# A nanobody against a MarR family transcriptional regulator

The target is a DNA-binding MarR family transcriptional regulator from Actinomycetes.

Target sequence: MTSDHAVPLSKTDFEELARFRFGIRRYLRFSEETVRKRGLTSQQYQLMLALKGYPGKDWATIQELAGRLQLRHHSVVELVNRATDRALVRREPDPADARVARVVLTASGDEILEELSEMHRDELKLIASEFRLPALGT

Starting nanobody, numbered sequentially along the chain: QVQLQESGGGLVQAGGSLRLSCAASGTKYPPLYMGWYRQAPGKEREFVATIYVIGKTKYADSVKGRFTISRDNAKNTVYLQMNSLKPEDTAVYYCAVAKSRRQKPEYWGQGTQVTVSS

A model of the two together, with the target as the first chain:
């Protein structure tokens, strides 16, 4: 029933895997440099993007953000606190359950995120071909 | 606690130029908004210019085209290049820091005198 041997990856398959990984690294390096030059940390940018881009809503809980950012809960608490101190985000009580805090963008955070996101969009247009999914012989 | 130190003020003839600097200290991150205000004798303090951490700028109508605000996030310093100075520009110039452009500045410098003679 199980196959002990799959068809070996070709040279072209390895080239596609390498290209895709290089494209990811190139984009992330661009993002880190761009965000830092504009006076924010990469984690602050990623937090704001995760909030604005959260599926189906414009807010998230600490637990939801931890899932999206792939960070431990306490790391997200600290990140949100630092971003709050900087007035990029804020907490508000959930109308349905006051024990739950919603994290939302402030007007300043939203404005800054919009400008940063336009720069990222422009770079993505330049390197779009790097993000084609590897076909891997299929 | 943010501390702001202005420099670069002085006496200049009309038509001349000056460059003000303001270094911010006591902050972990570059302030989101840094700016300049001015106060002439007997008048209220008025907005001159602001620059966002991302580089976007805004100016009072009275200084547009003559003043340029800039910042160096690595040095945590904001600059005001003042060209084509007029006697009406005579004032104490204050550096200011804010977390929102819709709120009044949270921190102020001590001020630096700019005097434009005719």
């Amino acid at each position: 029933m199980t196959s002990d041997h799959a068809v070996p990856l070709s040279k072209t398959d390895f080239e596609e895997l390498a290209r895709f990984r290089f494209g990811i690294r190139r984009y992330l390096r661009f993002s880190e440099e761009t965000v830092r030059k504009r006076g924010l940390t990469s984690q602050q940018y990623q937090l704001m993007l995760a909030l604005k881009g959260y599926p189906g809503k414009d807010w998230a809980t600490i637990q939801e953000l931890a899932g999206r950012l792939q960070l431990r809960h306490h790391s997200v608490v600290e990140l949100v606190n630092r971003a709050t101190d900087r007035a990029l985000v804020r907490r508000e009580p959930d109308p349905a359950d006051a024990r739950v805090a919603r994290v939302v963008l402030t007007a300043s955070g939203d404005e800054i995120l919009e400008e940063l996101s336009e720069m990222h969009r422009d770079e993505l247009k330049l390197i779009a071909s790097e993000f084609r999914l590897p076909a891997l012989g299929t | 606690q943010v501390q702001l130190q202005e420099s670069g003020g002085g006496l200049v003839q009309a038509g001349g130029s000056l460059r003000l600097s303001c270094a911010a200290s006591g902050t972990k991150y570059p302030p989101l908004y840094m700016g300049w205000y001015r106060q002439a004798p007997g008048k209220e303090r008025e907005f001159v210019a602001t620059i966002y951490v991302i580089g976007k700028t805004k100016y009072a109508d009275s200084v547009k085209g003559r003043f340029t605000i800039s910042r160096d996030n690595a040095k945590n310093t904001v600059y005001l290049q003042m060209n084509s100075l007029k006697p009406e520009d005579t004032a104490v110039y204050y550096c200011a820091v804010a977390k929102s452009r819709r709120q009044k500045p949270e921190y102020w410098g001590q001020g630096t005198q700019v005097t434009v003679s005719s």

All structures and binding changes here are computed predictions, and none is confirmed by measurement.

## CDR1 and CDR2 at the target's R86 and E111

Step 1 substitutes P30D and Y52K, and the binder is now predicted to bind far less readily. In the starting design, the P30 backbone hydrogen-bonds to target R86 and Y52 rests against target E111. The new charges look complementary, yet no reliable complex emerges, and the starting design stays the running best.

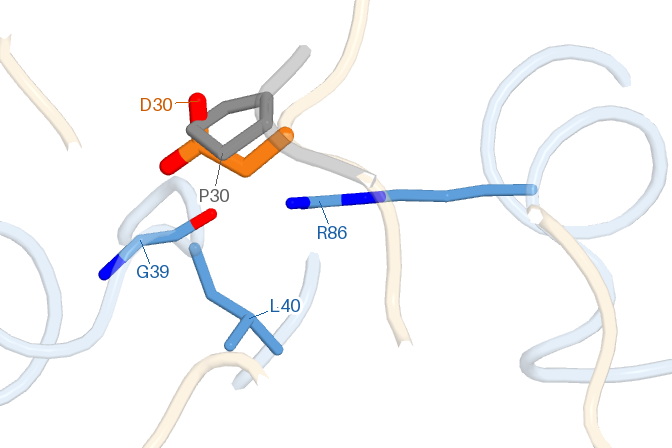
P30D overlaid on the earlier pose near target G39, L40 and R86, with the old side chain gray, the new one orange and target residues blue. Here and below, any dashes link polar atoms that lie close in one sampled model; the discussion ignores those that don't recur across predictions.

Step 2 evaluates Y33F and Y52L, and the predicted effect on binding is favorable. F33 loses the tyrosine's hydrogen bonds to target S108 and E111, while L52 keeps its contact with target E111 and adds I112. Binder V53 also reaches target I112, and binder K56 gains a salt bridge to target E111. Better nonpolar packing may outweigh the lost bonds. Both substitutions are carried forward.

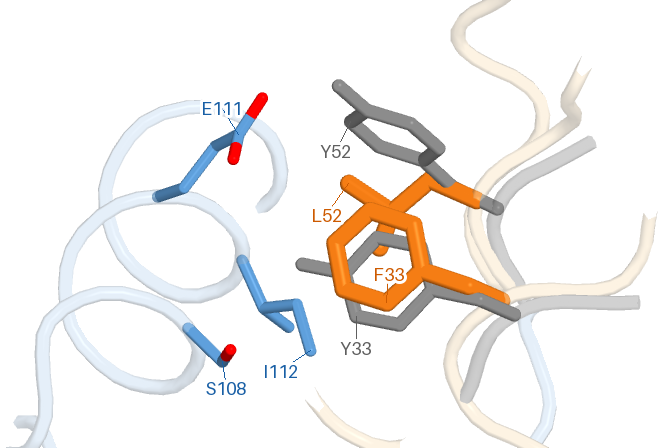
Y33F and Y52L beside target S108, E111 and I112.

In step 3, the binder with I54D, K56D and S100T should bind far less avidly than the running best. Binder I54 lies against target R38, E115 and L116, K56 pairs with target E111 and E115, and S100 grazes target S108. The variant has no dependable pose, plausibly because two aspartates now face an acidic helix. It is dropped.

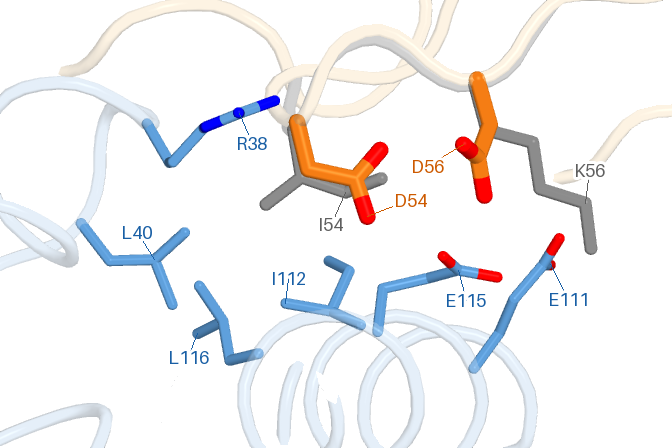
I54D and K56D overlaid on the earlier pose near target R38, E111, E115 and L116.

Step 4 combines K28L, L52K and G55I, which are predicted to destabilize the complex severely. Binder K28 only brushes target R82, and G55 has no lasting contact, but L52 sits on target E111 and I112. Lysine at 52 again accompanies an unresolved pose and may suit the nonpolar I112 poorly, though its effect is not isolated. The running best stands.

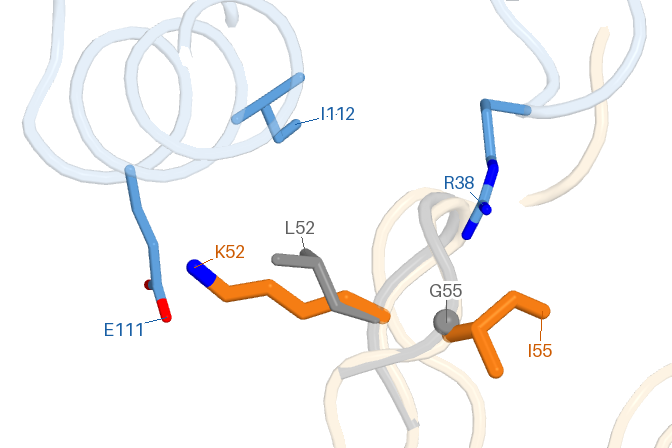
L52K and G55I overlaid on the earlier pose near target R38, E111 and I112.

Step 5 introduces P30E, L32Y and K56Y, and predicted affinity is badly compromised. The set removes the proline by target R86, enlarges the leucine nestled against target R86, L88 and I112, and gives up the salt bridges of binder K56. Crowding at 32 is one possible cause, but the variant cannot be placed reliably and is discarded.

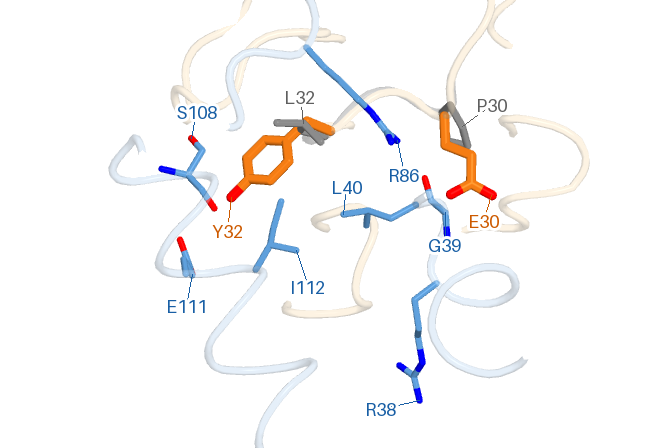
L32Y and P30E overlaid on the earlier pose near target R86 and I112.

## The edge around the target's G39 and R86

Step 6 makes Y29F and V53L, and the binder is expected to bind much less readily. Binder Y29 leans on target R86, and V53 on target G39 and I112. Both substitutions are conservative, so these contacts do not explain why no credible pose is found. The pair is not kept.

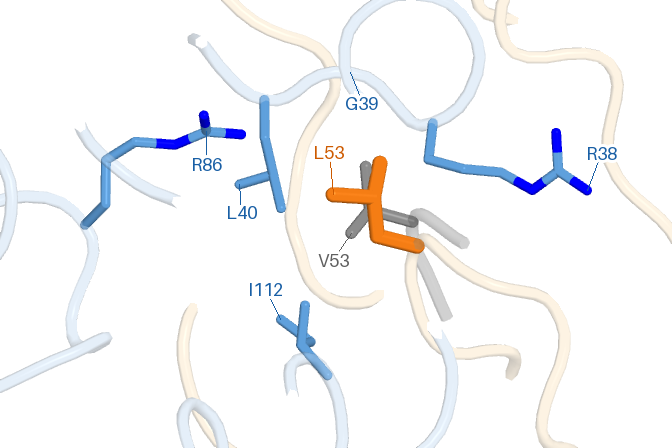
V53L near target G39, L40 and I112.

Step 7 tests K28T, Y29F and P30L, and the computed call is strongly unfavorable. These consecutive binder residues run past target R82 and R86, and the variant has no well-defined pose. Replacing proline may loosen the loop that presents a backbone hydrogen bond to target R86, though three simultaneous changes leave this uncertain. The running best is unchanged.

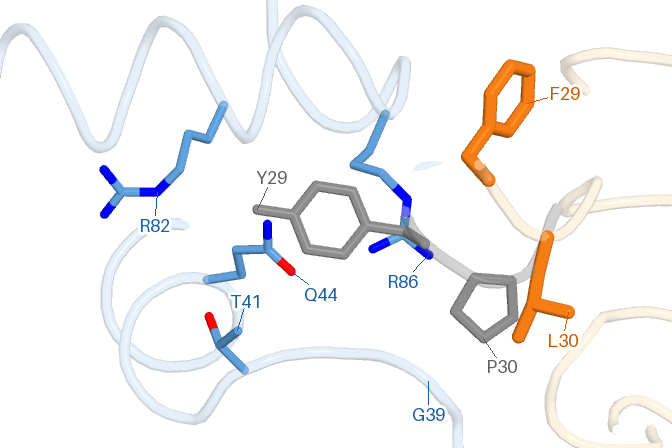
Y29F and P30L near target Q44, R82 and R86.

In step 8, a binder carrying L32V, G55Q and R101Q should bind much less avidly than the running best. Valine shortens the side chain that reaches target R86, L88 and I112, Q55 replaces a flexible glycine, and Q101 cannot keep the salt bridge to target E111. Any of these could account for the lack of a trustworthy pose. None is retained.

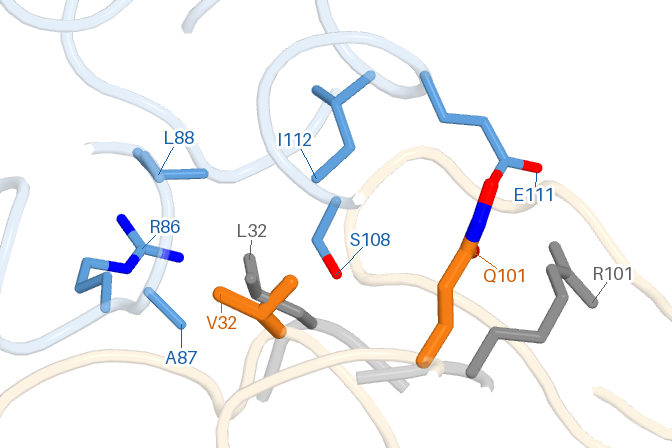
L32V and R101Q near target R86, L88, E111 and I112.

Step 9 pairs V53Y with I54F, and the modelled complex is greatly destabilized. Binder V53 fits against target G39 and I112, and I54 against target R38, E115 and L116. Two adjacent aromatic rings may be too bulky here, although no settled pose is available to show a clash. The aliphatic residues stay.

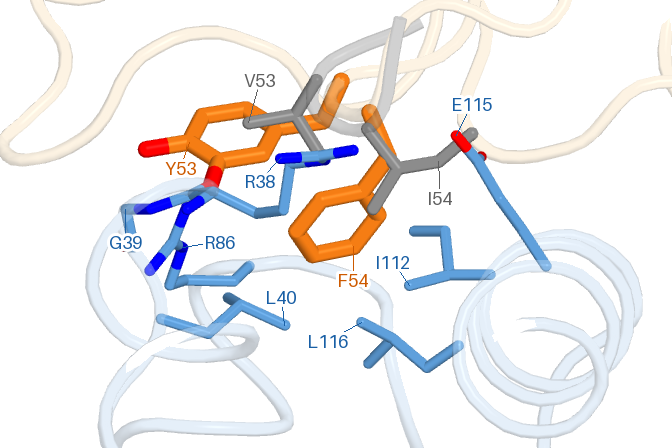
V53Y and I54F near target R38, G39, I112, E115 and L116.

## CDR1 and CDR3 around the target's T106 to S108

Step 10 introduces K28Y and S100T, and predicted affinity is reduced. Y28 loses the lysine's marginal contact with target R82, while T100 skims target S108 just as serine does. Binder Y29 picks up target Q44. These small shifts do not explain the decline, and the variant is set aside.

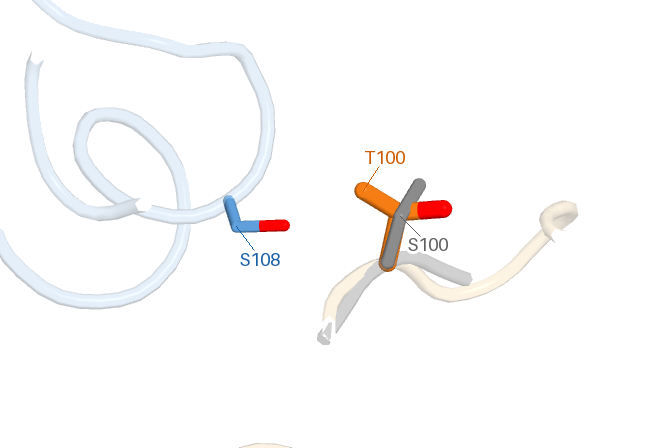
S100T beside target S108.

Step 11 substitutes Y29D and R101K, and the binder is predicted to bind far less readily. It also docks differently. D29 leaves target R86 to form a salt bridge with target R90 and contact T106 and A107, while position 101 trades target E111 for E118. The new charge pairs apparently do not make up for the original fit, so the running best holds.

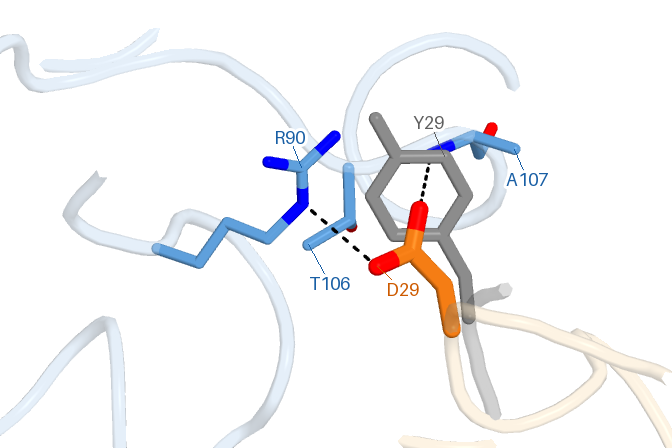
Y29D near target R90, T106 and A107, with the old binder laid onto the new pose.

Step 12 evaluates Y29F, L52S and R102P, and the predicted effect is favorable. F29 keeps the ring against target R86, S52 exchanges packing for a hydrogen bond to target E115, and P102 rests on target A107 and S108, where arginine has no steady contact. Binder F33 settles onto target S108, E111 and I112, while binder L32 loses I112 and V53 loosens from G39 and I112.

The smaller residue at 52 may give F33 room, and proline may steady CDR3. Y29F also appears in steps 6 and 7, so it cannot be harmful in every context. All three are carried forward.

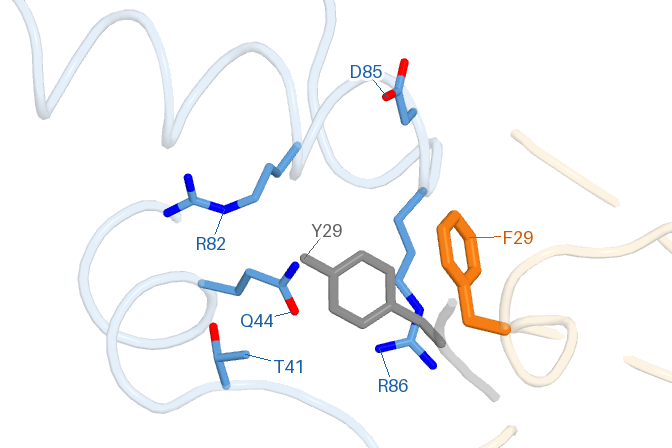
Y29F near target Q44, R82, D85 and R86.

## The surface from the target's L40 to E115

In step 13, the binder with L32W, F33S and K56D should bind far less avidly than the running best. Tryptophan adds bulk at target R86 and L88, serine removes the ring covering target S108, E111 and I112, and aspartate replaces a lysine now lying by target E115 and paired with E118. Disrupted packing and charge repulsion could both explain the absence of a convincing pose. The set is dropped.

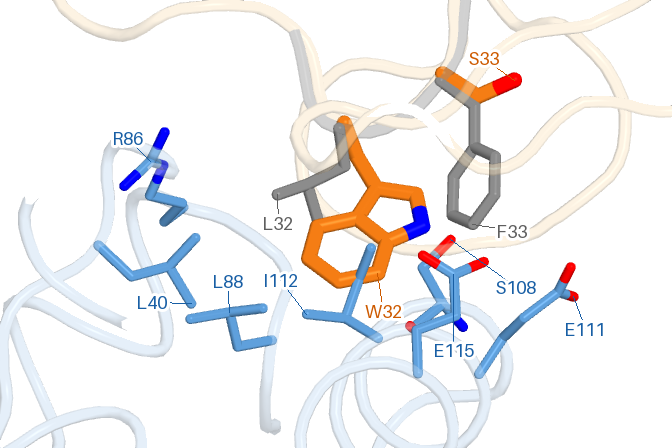
L32W and F33S overlaid on the earlier pose near target R86, L88, S108, E111 and I112.

Step 14 combines P30Y, S52F and V53D, which are computed to destabilize the complex sharply. The proline by target R86 goes, F52 cannot make the serine's hydrogen bond to target E115, and D53 brings charge close to the nonpolar target L40 and I112. With no reliable pose, the cause stays open, and the running best remains.

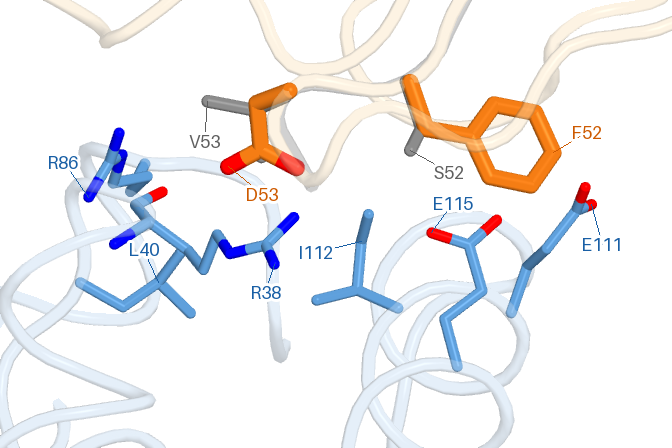
S52F and V53D overlaid on the earlier pose near target L40, I112 and E115.

Step 15 introduces V53L and K56G, and predicted affinity is improved. L53 reaches target L40, which valine only grazes. G56 gives up the salt bridge to target E118 but hydrogen-bonds to E115 through its backbone, and binder L32 shifts from target R86 to A87. The contrast with step 6 suggests that L53 depends on its neighbors, perhaps S52 or G56. Both substitutions are kept.

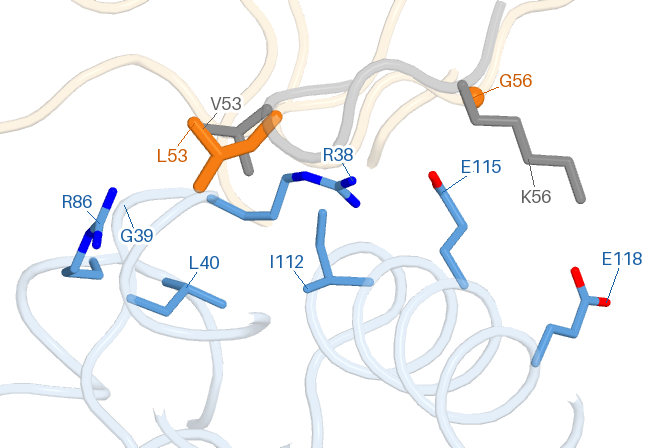
V53L and K56G near target L40, E115 and E118.

Step 16 makes L32D, L53A and S100D, and the binder is expected to bind much less readily. Binder L32 covers target A87 and L88, and L53 touches target L40. Binder S100 now lies on target T106, its backbone hydrogen-bonded to target A107 and S108. Burying two carboxylates while trimming a leucine is likely costly, and no firm pose results. The variant is not kept.

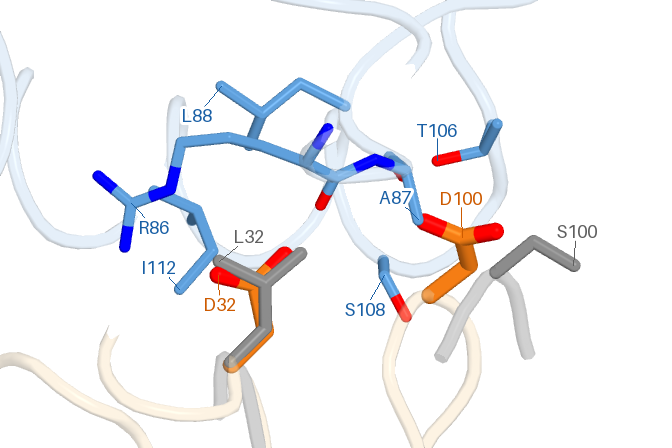
S100D and L32D overlaid on the earlier pose near target A87, L88, T106 and S108.

## The whole interface

The best design comes from step 15 and carries Y29F, Y33F, Y52S, V53L, K56G and R102P. It is predicted to bind far better than the starting design, with a confidently modelled interface.

Final sequence: QVQLQESGGGLVQAGGSLRLSCAASGTKFPPLFMGWYRQAPGKEREFVATISLIGGTKYADSVKGRFTISRDNAKNTVYLQMNSLKPEDTAVYYCAVAKSRPQKPEYWGQGTQVTVSS

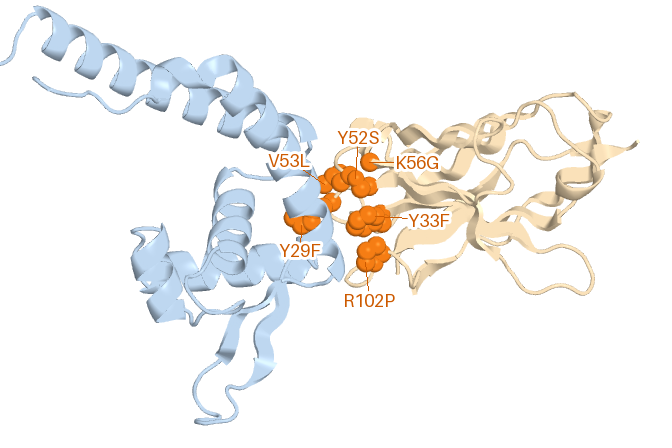
The final complex, with the target pale blue, the binder pale orange and side chains that differ from the start as orange spheres.

The predictions favor a nonpolar center on the binder: L32 on target A87 and L88, F33 on target S108, E111 and I112, L53 on target L40, and I54 against target R38, I112, E115, L116 and M119. At target R86, they favor an aromatic ring at binder position 29 and proline at 30.

Small binder residues suit target E115, with S52 and the G56 backbone supplying hydrogen bonds, while binder K58 pairs with target E111. In CDR3, binder K99, S100 and R101 hydrogen-bond through their backbones to target S108, and P102 packs against target A107 and S108.

The predictions argue against acidic residues at binder positions 32, 53, 54 and 56, aromatic bulk at 32, 53 and 54, lysine at 52, and replacing P30. Every substitution is tested alongside others, so these preferences describe combinations, and no single position is proven essential.